The target was a nucleotide-binding protein of the UspA (universal stress protein) family, or possibly one domain of it. Its site combined an exposed β-strand edge with a neighbouring helix and the start of the chain. The binder was a 76-residue minibinder. No binding was measured, and every structure and outcome here came from computational prediction.

Target sequence: MYSDVLMPTDGSRSANGALRHVIEIASQWDATLHVLYVVDTRLARSGPLLETLRDEGRRAVRDVEVAGTQAGLTVVTEVTEGTPHEVILDYASGHGVDMIVMGTHGRTGLDRVVIGSVAERVVRQSPVPVLTVRFREP

Starting binder: MKLLRTKIRVYRKEDGEEVEENELNMPADDPAKPSLIESLARYSVPEGYKVKKKKSKSYKVGDLEIVTHTFIIEKA

Predicted starting complex, target first:
């Protein structure tokens, strides 16, 4: 039985492609859904770009929170700065997360999933199950 | 750490379209993995469809064990 499920997001359509799966899984276990946006400090350390990424993070976690709450879930959101895979793994450890669910890109015209470097590092280092869900363009 | 990778691929019989492809990566010693895998199999079949055929295969690459479940589905 799992009680805490983590969905990292960068606000992209591919990252949020896992939303249906995470809601279904969390509902099945009556789990708390954790939504985490990582402001990647390798991309921006200060100034207007950093503030833009913070604003995007706040909107991204709120969008997922709304969907999760409408589905009847307890939702916790966080926007954190740092190196994405490190922040994701530290969050999972610090909050007793039992499972991580991540969306990945599907390639148009190909029959394999393209896993981003953040997801690959999380899969390799996670002490808990990691589900990757293929995002499909409509 | 040893890793179990379960791939779930779902194809619609009528047109051969792949409608679901998911990958679960677990530490091999995770005692909860059978119940999680069962849940994922249940969620991989869209509402209104049933499984016509299931094929499974497994192999190992170093410390990675890969199990692929392929489902052919059709309207119920």

The binder's second strand paired with the target's strand from Val130 to Arg136, while its first helix lay against the target's Tyr2, Glu24, Gln28 and Trp29. All substitutions were in the binder, and each variant was built on, and compared with, the best design so far.

The first variant combined Leu3Ile, Glu21Met and Leu24Thr. Leu3 had grazed the target's Val123, Glu21 had made backbone hydrogen bonds and a salt bridge with its Arg134, and Leu24 had rested on its Leu131. The result was likely a poorer binder and could not be placed reliably. Losing both a charge pair and hydrophobic bulk may have contributed.

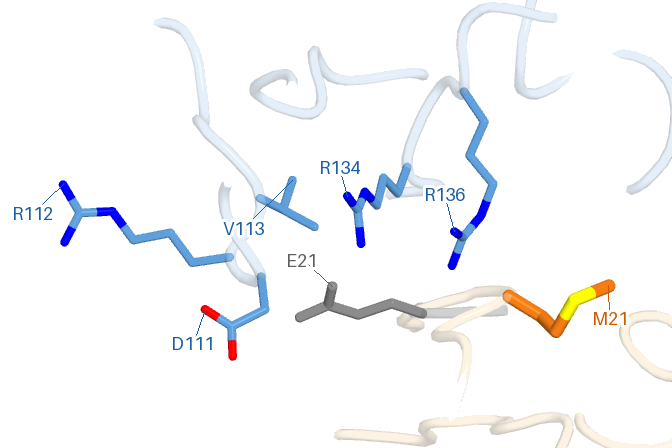
Glu21Met, overlaid on the earlier pose near the target's Val113, Arg134 and Arg136, with the old side chain gray, the new orange and target residues blue. Each close-up shows one of several predicted models, with close polar atoms joined by dashes; the text follows the consensus of the predictions, so the two can differ.

Tyr43Ser replaced a helix residue that had hydrogen-bonded to the target's Gln28 and the backbone of its Glu24. The modeled complex suggested much tighter binding, and the substitution was kept. Serine hydrogen-bonded to the target's Arg20 and His21, while the binder's Val19 and Asp30 gained hydrogen bonds to the target's Arg136 and Tyr2. The smaller side chain probably let the whole binder settle more snugly.

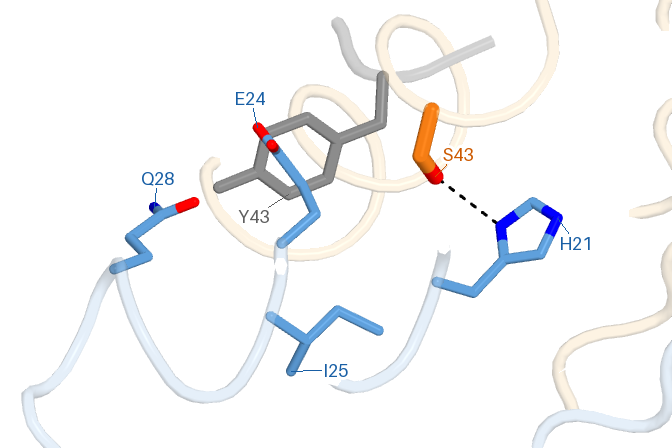
Tyr43Ser beside the target's His21, Glu24, Ile25 and Gln28.

Next came Glu23Ile, Ser35Glu and Glu38Ala. Glu23 had paired its backbone with the target's Thr132, Ser35 had touched its Trp29, and Glu38 had no lasting contact. This variant showed a gain in predicted affinity, and all three were carried forward. The contacts were unchanged and did not explain it, although isoleucine generally suits strands and alanine suits helices.

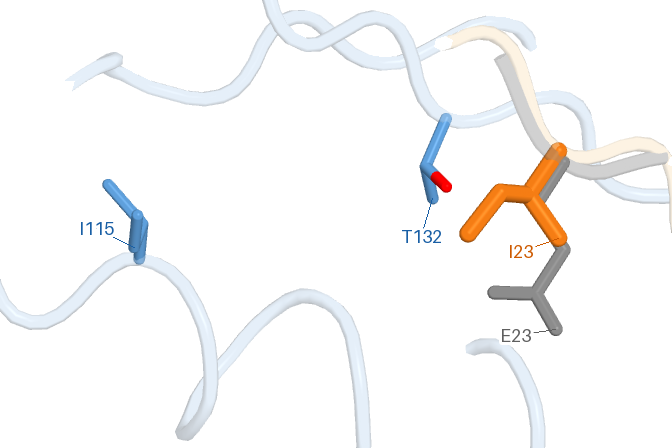
Glu23Ile near the target's Ile115 and Thr132.

Val19Ile altered a residue whose backbone paired with the target's Arg136. The variant was likely on par with the best design so far and was not adopted. The pairing persisted, as expected for a bond that does not involve the side chain.

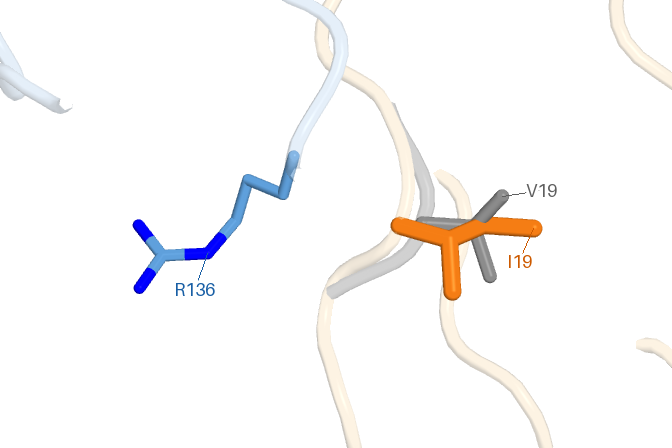
Val19Ile beside the target's Arg136.

Glu20Lys, Glu21Gln and Leu36Gln came together. Glu20 had engaged the target's Arg20 and His21, Glu21 its Arg134, and Leu36 its Tyr2, Ile25, Trp29 and Met99. Modeling suggested much looser binding and gave no trustworthy placement. Plausibly, removing acids opposite arginines and putting a polar amide into a hydrophobic patch both hurt.

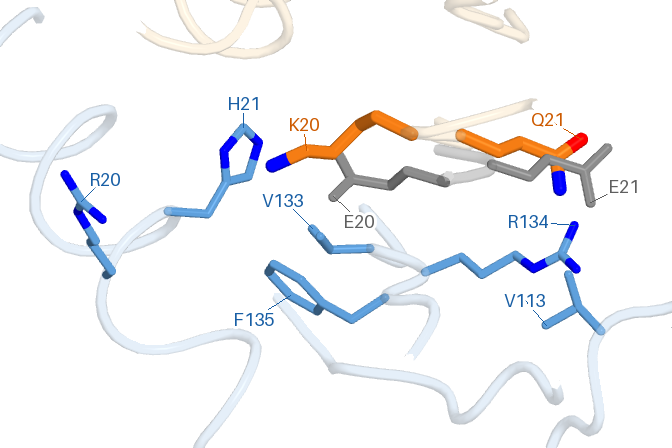
Glu20Lys and Glu21Gln near the target's Arg20, His21, Arg134 and Phe135.

Glu20Asp and Ser43Gln changed two residues that both contacted the target's Arg20 and His21. Predicted affinity fell sharply. Aspartate kept the charge but lost the salt bridge, probably for lack of reach. Glutamine hydrogen-bonded to the target's Glu24 instead of His21, and the pairing with its Arg136 disappeared. Either substitution could have been responsible.

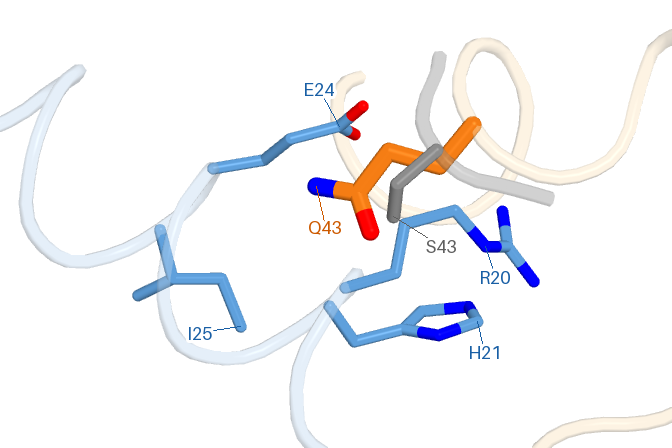
Ser43Gln beside the target's Arg20, His21, Glu24 and Ile25.

Glu20Met was paired with Asn22Pro, at a strand position that had touched the target's Val133. This was likely a far poorer binder. Methionine lay against the target's His21 and Phe135 but could not replace the salt bridge to its Arg20. Proline, which fits strands badly, touched the target's His21 instead of Val133.

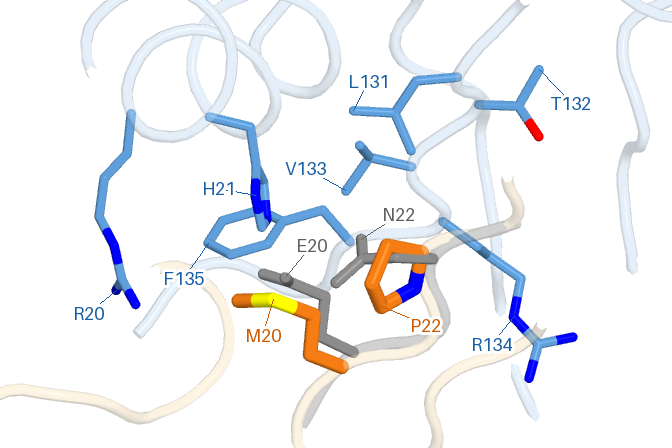
Glu20Met and Asn22Pro near the target's Arg20, His21, Val133 and Phe135.

Glu20Val, Glu21Asp and Ile23Glu changed the strand residues facing the target's Arg20, Arg134 and Thr132, respectively. The model suggested greatly weakened binding. Asp21 kept its salt bridge and Glu23 its backbone pairing, whereas Val20 retained only the target's Phe135. That made position 20 a suspect, though Ile23Glu also undid part of an earlier gain.

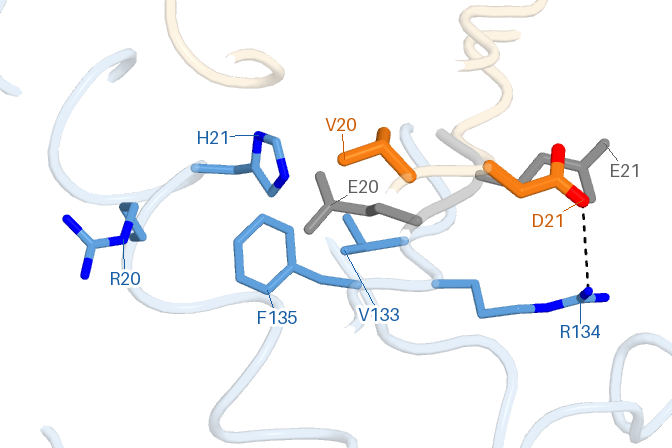
Glu20Val and Glu21Asp near the target's Arg20, His21, Arg134 and Phe135.

Val19Leu came with Arg42Phe. Val19 had paired with the target's Arg136, and Arg42 had formed a salt bridge with its Glu24 and a hydrogen bond with its Gln28. The variant showed a loss of predicted affinity. Leucine preserved the pairing, but phenylalanine merely leaned on the target's Glu24, so the missing polar bonds were the likelier cause.

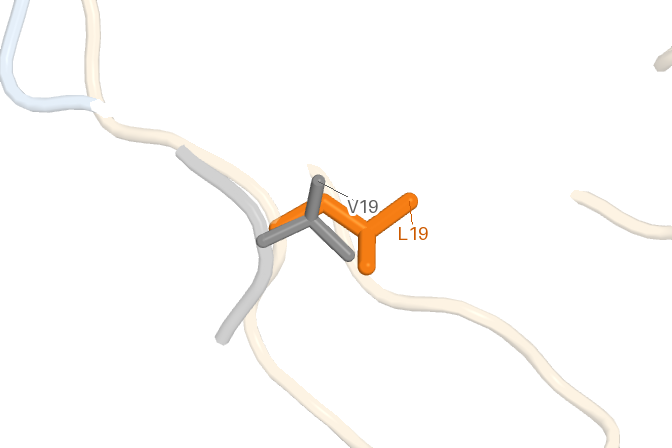
Val19Leu, with no target residue near enough to draw.

Asp30Leu and Ala32Ser altered two neighbours of the target's Tyr2, which Asp30 had hydrogen-bonded and Ala32 had touched. The result was likely a much weaker binder. Leucine moved to the target's Val128 and Pro129, serine held no contact, and the pairing with the target's Arg136 vanished. Losing hold of the tyrosine may have shifted the entire binder.

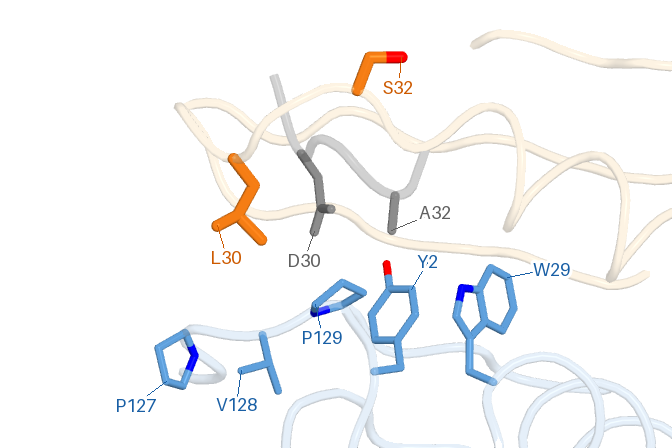
Asp30Leu and Ala32Ser near the target's Tyr2, Trp29, Val128 and Pro129.

Ile23Arg and Leu36Arg replaced the partner of the target's Thr132 and the leucine in its hydrophobic patch. In the modeled complex, binding loosened greatly. Arg23 stayed paired, but Arg36 left the target's Ile25, Trp29 and Met99 for its Met1 and Pro129, while hydrogen-bonding to its Tyr2. A charged group was probably too costly to bury there.

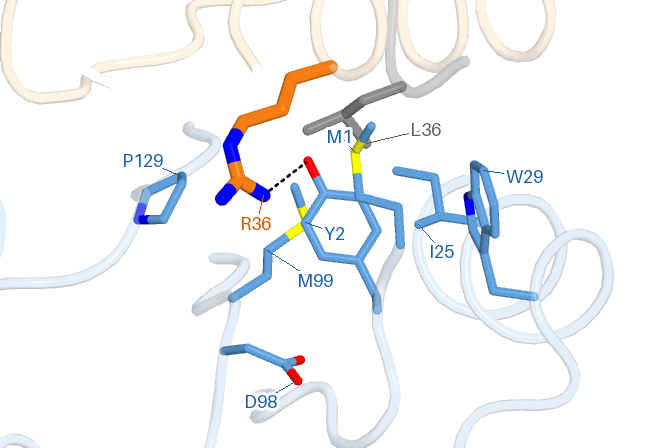
Leu36Arg near the target's Met1, Tyr2, Ile25, Trp29, Met99 and Pro129.

Asn22Pro was then tried alone, replacing the asparagine against the target's Val133. Predicted affinity dropped steeply. Proline again touched the target's His21, and the binder's Val19 and Glu21 lost their backbone pairing with the target's Arg136 and Arg134. With its rigid ring and no amide hydrogen, proline probably distorted the strand, which could also account for the earlier result with Glu20Met.

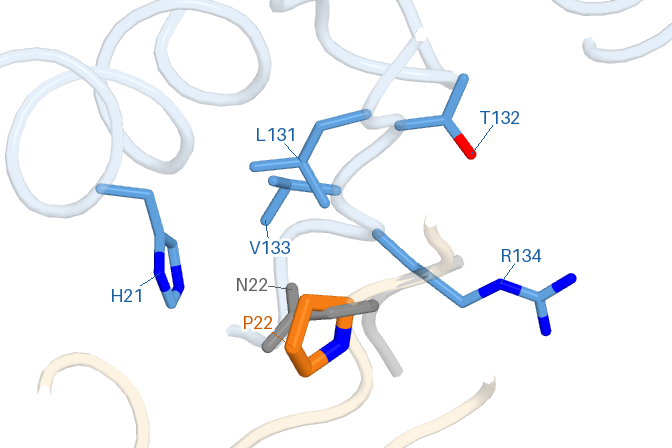
Asn22Pro near the target's His21 and its strand from Leu131 to Arg134.

Asp30Glu lengthened the loop residue that had hydrogen-bonded to the target's Tyr2. This was likely a far poorer binder. Glutamate found no stable partner, and the binder's Ala32 also lost the tyrosine. Since the charge was unchanged, aspartate's shorter geometry appeared to be what mattered.

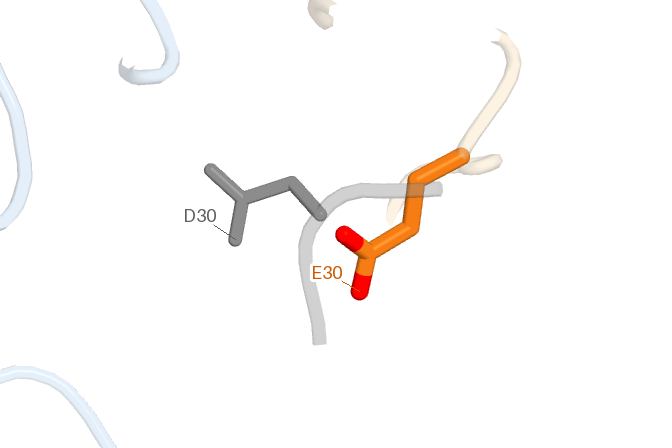
Asp30Glu, with the old binder overlaid on the new pose and no target residue near enough to draw.

Glu18Met and Ser39Ala replaced a salt-bridge partner of the target's Arg134 and a hydrogen-bond partner of its Gln28. The model suggested tighter binding, and both were kept. Methionine only brushed the target's Arg134 and Arg136, and alanine its Glu24, Ile25 and Gln28. These contacts did not explain the gain, though alanine may have steadied the helix.

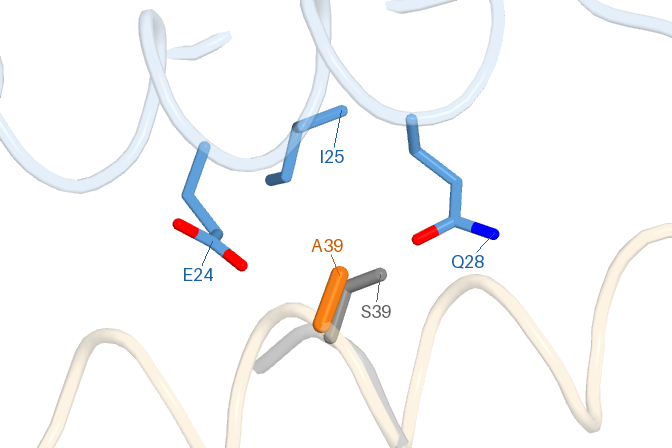
Ser39Ala beside the target's Glu24, Ile25 and Gln28.

Glu17Gln came with Leu24Met. Glu17 had formed a salt bridge with the target's Arg136, and Leu24 had covered its Leu131. The variant showed a large loss of predicted affinity. Glutamine made no lasting contact, while methionine still reached the target's Leu131. The lost charge pair was the more visible cause, but a poorer methionine fit remained possible.

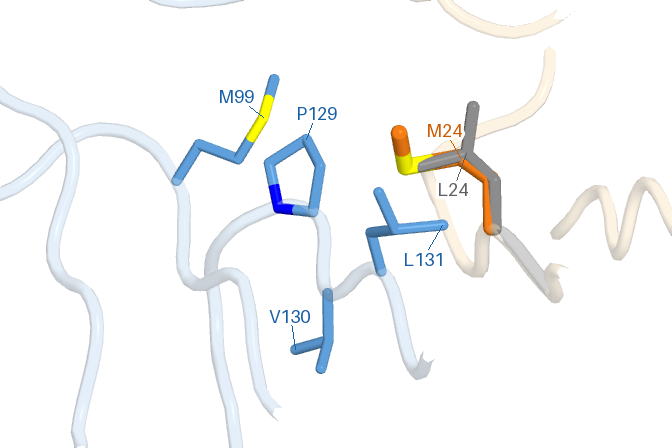
Leu24Met near the target's Met99, Pro129, Val130 and Leu131.

Val19Ile returned with Ser43Tyr, changing the partners of the target's Arg136 and of its Arg20 and His21. This was likely a much poorer binder. Tyrosine regained its bond to the target's Gln28 but lost its His21, and the binder's Arg42 lost its salt bridge. Because Val19Ile had been neutral alone, tyrosine's bulk was probably responsible.

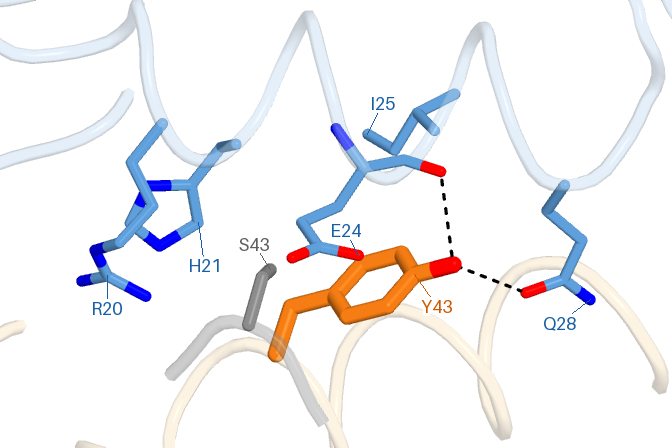
Ser43Tyr beside the target's Arg20, His21, Glu24, Ile25 and Gln28.

Asn25Phe, Asp30Phe and Glu35Arg came together. Asn25 had touched the target's Val123 and paired with its Val130, Asp30 had bonded to its Tyr2, and Glu35 had lain against its Trp29. Modeling suggested far looser binding. Phe25 additionally reached the target's Thr132, Phe30 its Pro129 and Arg35 its Gln28. However, the hydrogen bond to the target's Tyr2 was gone and the binder's Ala32 lost its aromatic neighbours, perhaps through crowding.

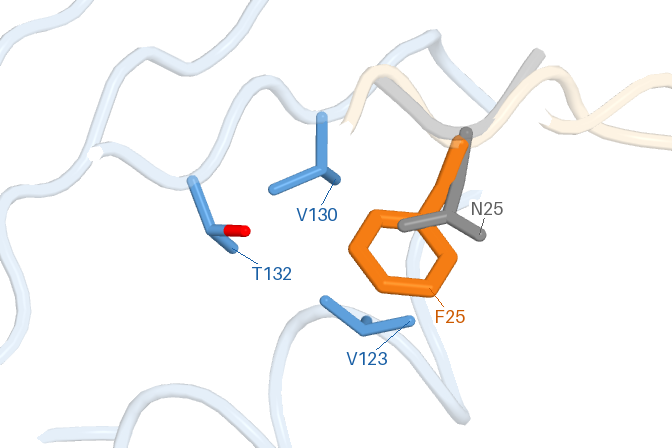
Asn25Phe near the target's Val123, Val130 and Thr132.

Asn25Ile, Leu36Val and Ala39Lys changed the partner of the target's Val123 and Val130, the leucine in its hydrophobic patch, and the alanine skimming its helix. Predicted affinity fell greatly, and no dependable complex emerged. Valine may have underfilled the patch and lysine may have crowded the helix, but the effects could not be separated.

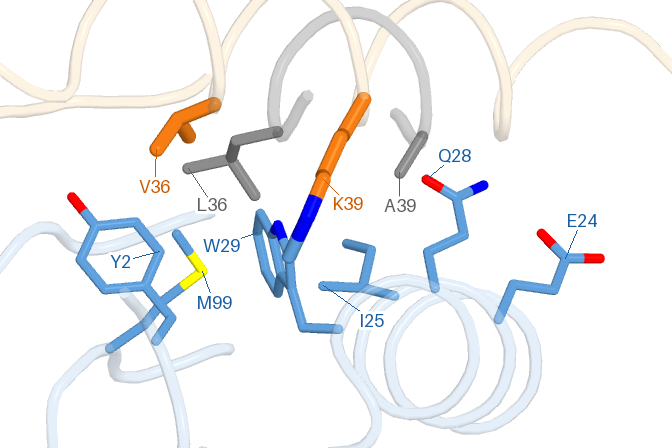
Leu36Val and Ala39Lys near the target's Tyr2, Ile25, Gln28, Trp29 and Met99.

The best design overall carried Glu18Met, Glu23Ile, Ser35Glu, Glu38Ala, Ser39Ala and Tyr43Ser. It was predicted to bind far better than the start, with a confidently modeled interface.

Final binder: MKLLRTKIRVYRKEDGEMVEENILNMPADDPAKPELIAALARSSVPEGYKVKKKKSKSYKVGDLEIVTHTFIIEKA

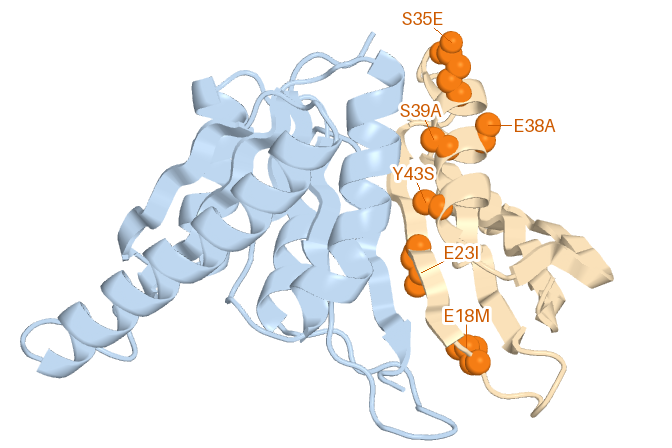
The final complex, with the target pale blue, the binder pale orange and the changed side chains as orange spheres.

The predictions favored an unbroken binder strand whose positions 19, 21, 23 and 25 paired with the target's Arg136, Arg134, Thr132 and Val130. Acidic side chains at binder positions 17, 20 and 21 matched the target's Arg136, Arg20 and Arg134, while Arg42 complemented its Glu24. Leucines at 24 and 40 covered the target's Leu131, and another at 36 filled the patch around its Tyr2, Ile25, Trp29 and Met99. Most of these preferences were inferred from contacts and combined substitutions.

The clearest predicted preferences, each isolated by a single substitution, were for a small serine rather than tyrosine at binder position 43, aspartate rather than glutamate at 30, and no proline at 22. More tentatively, the models favored alanine at 32 and 39, and avoiding polar or charged groups at 36 and any loss of glutamate at 20.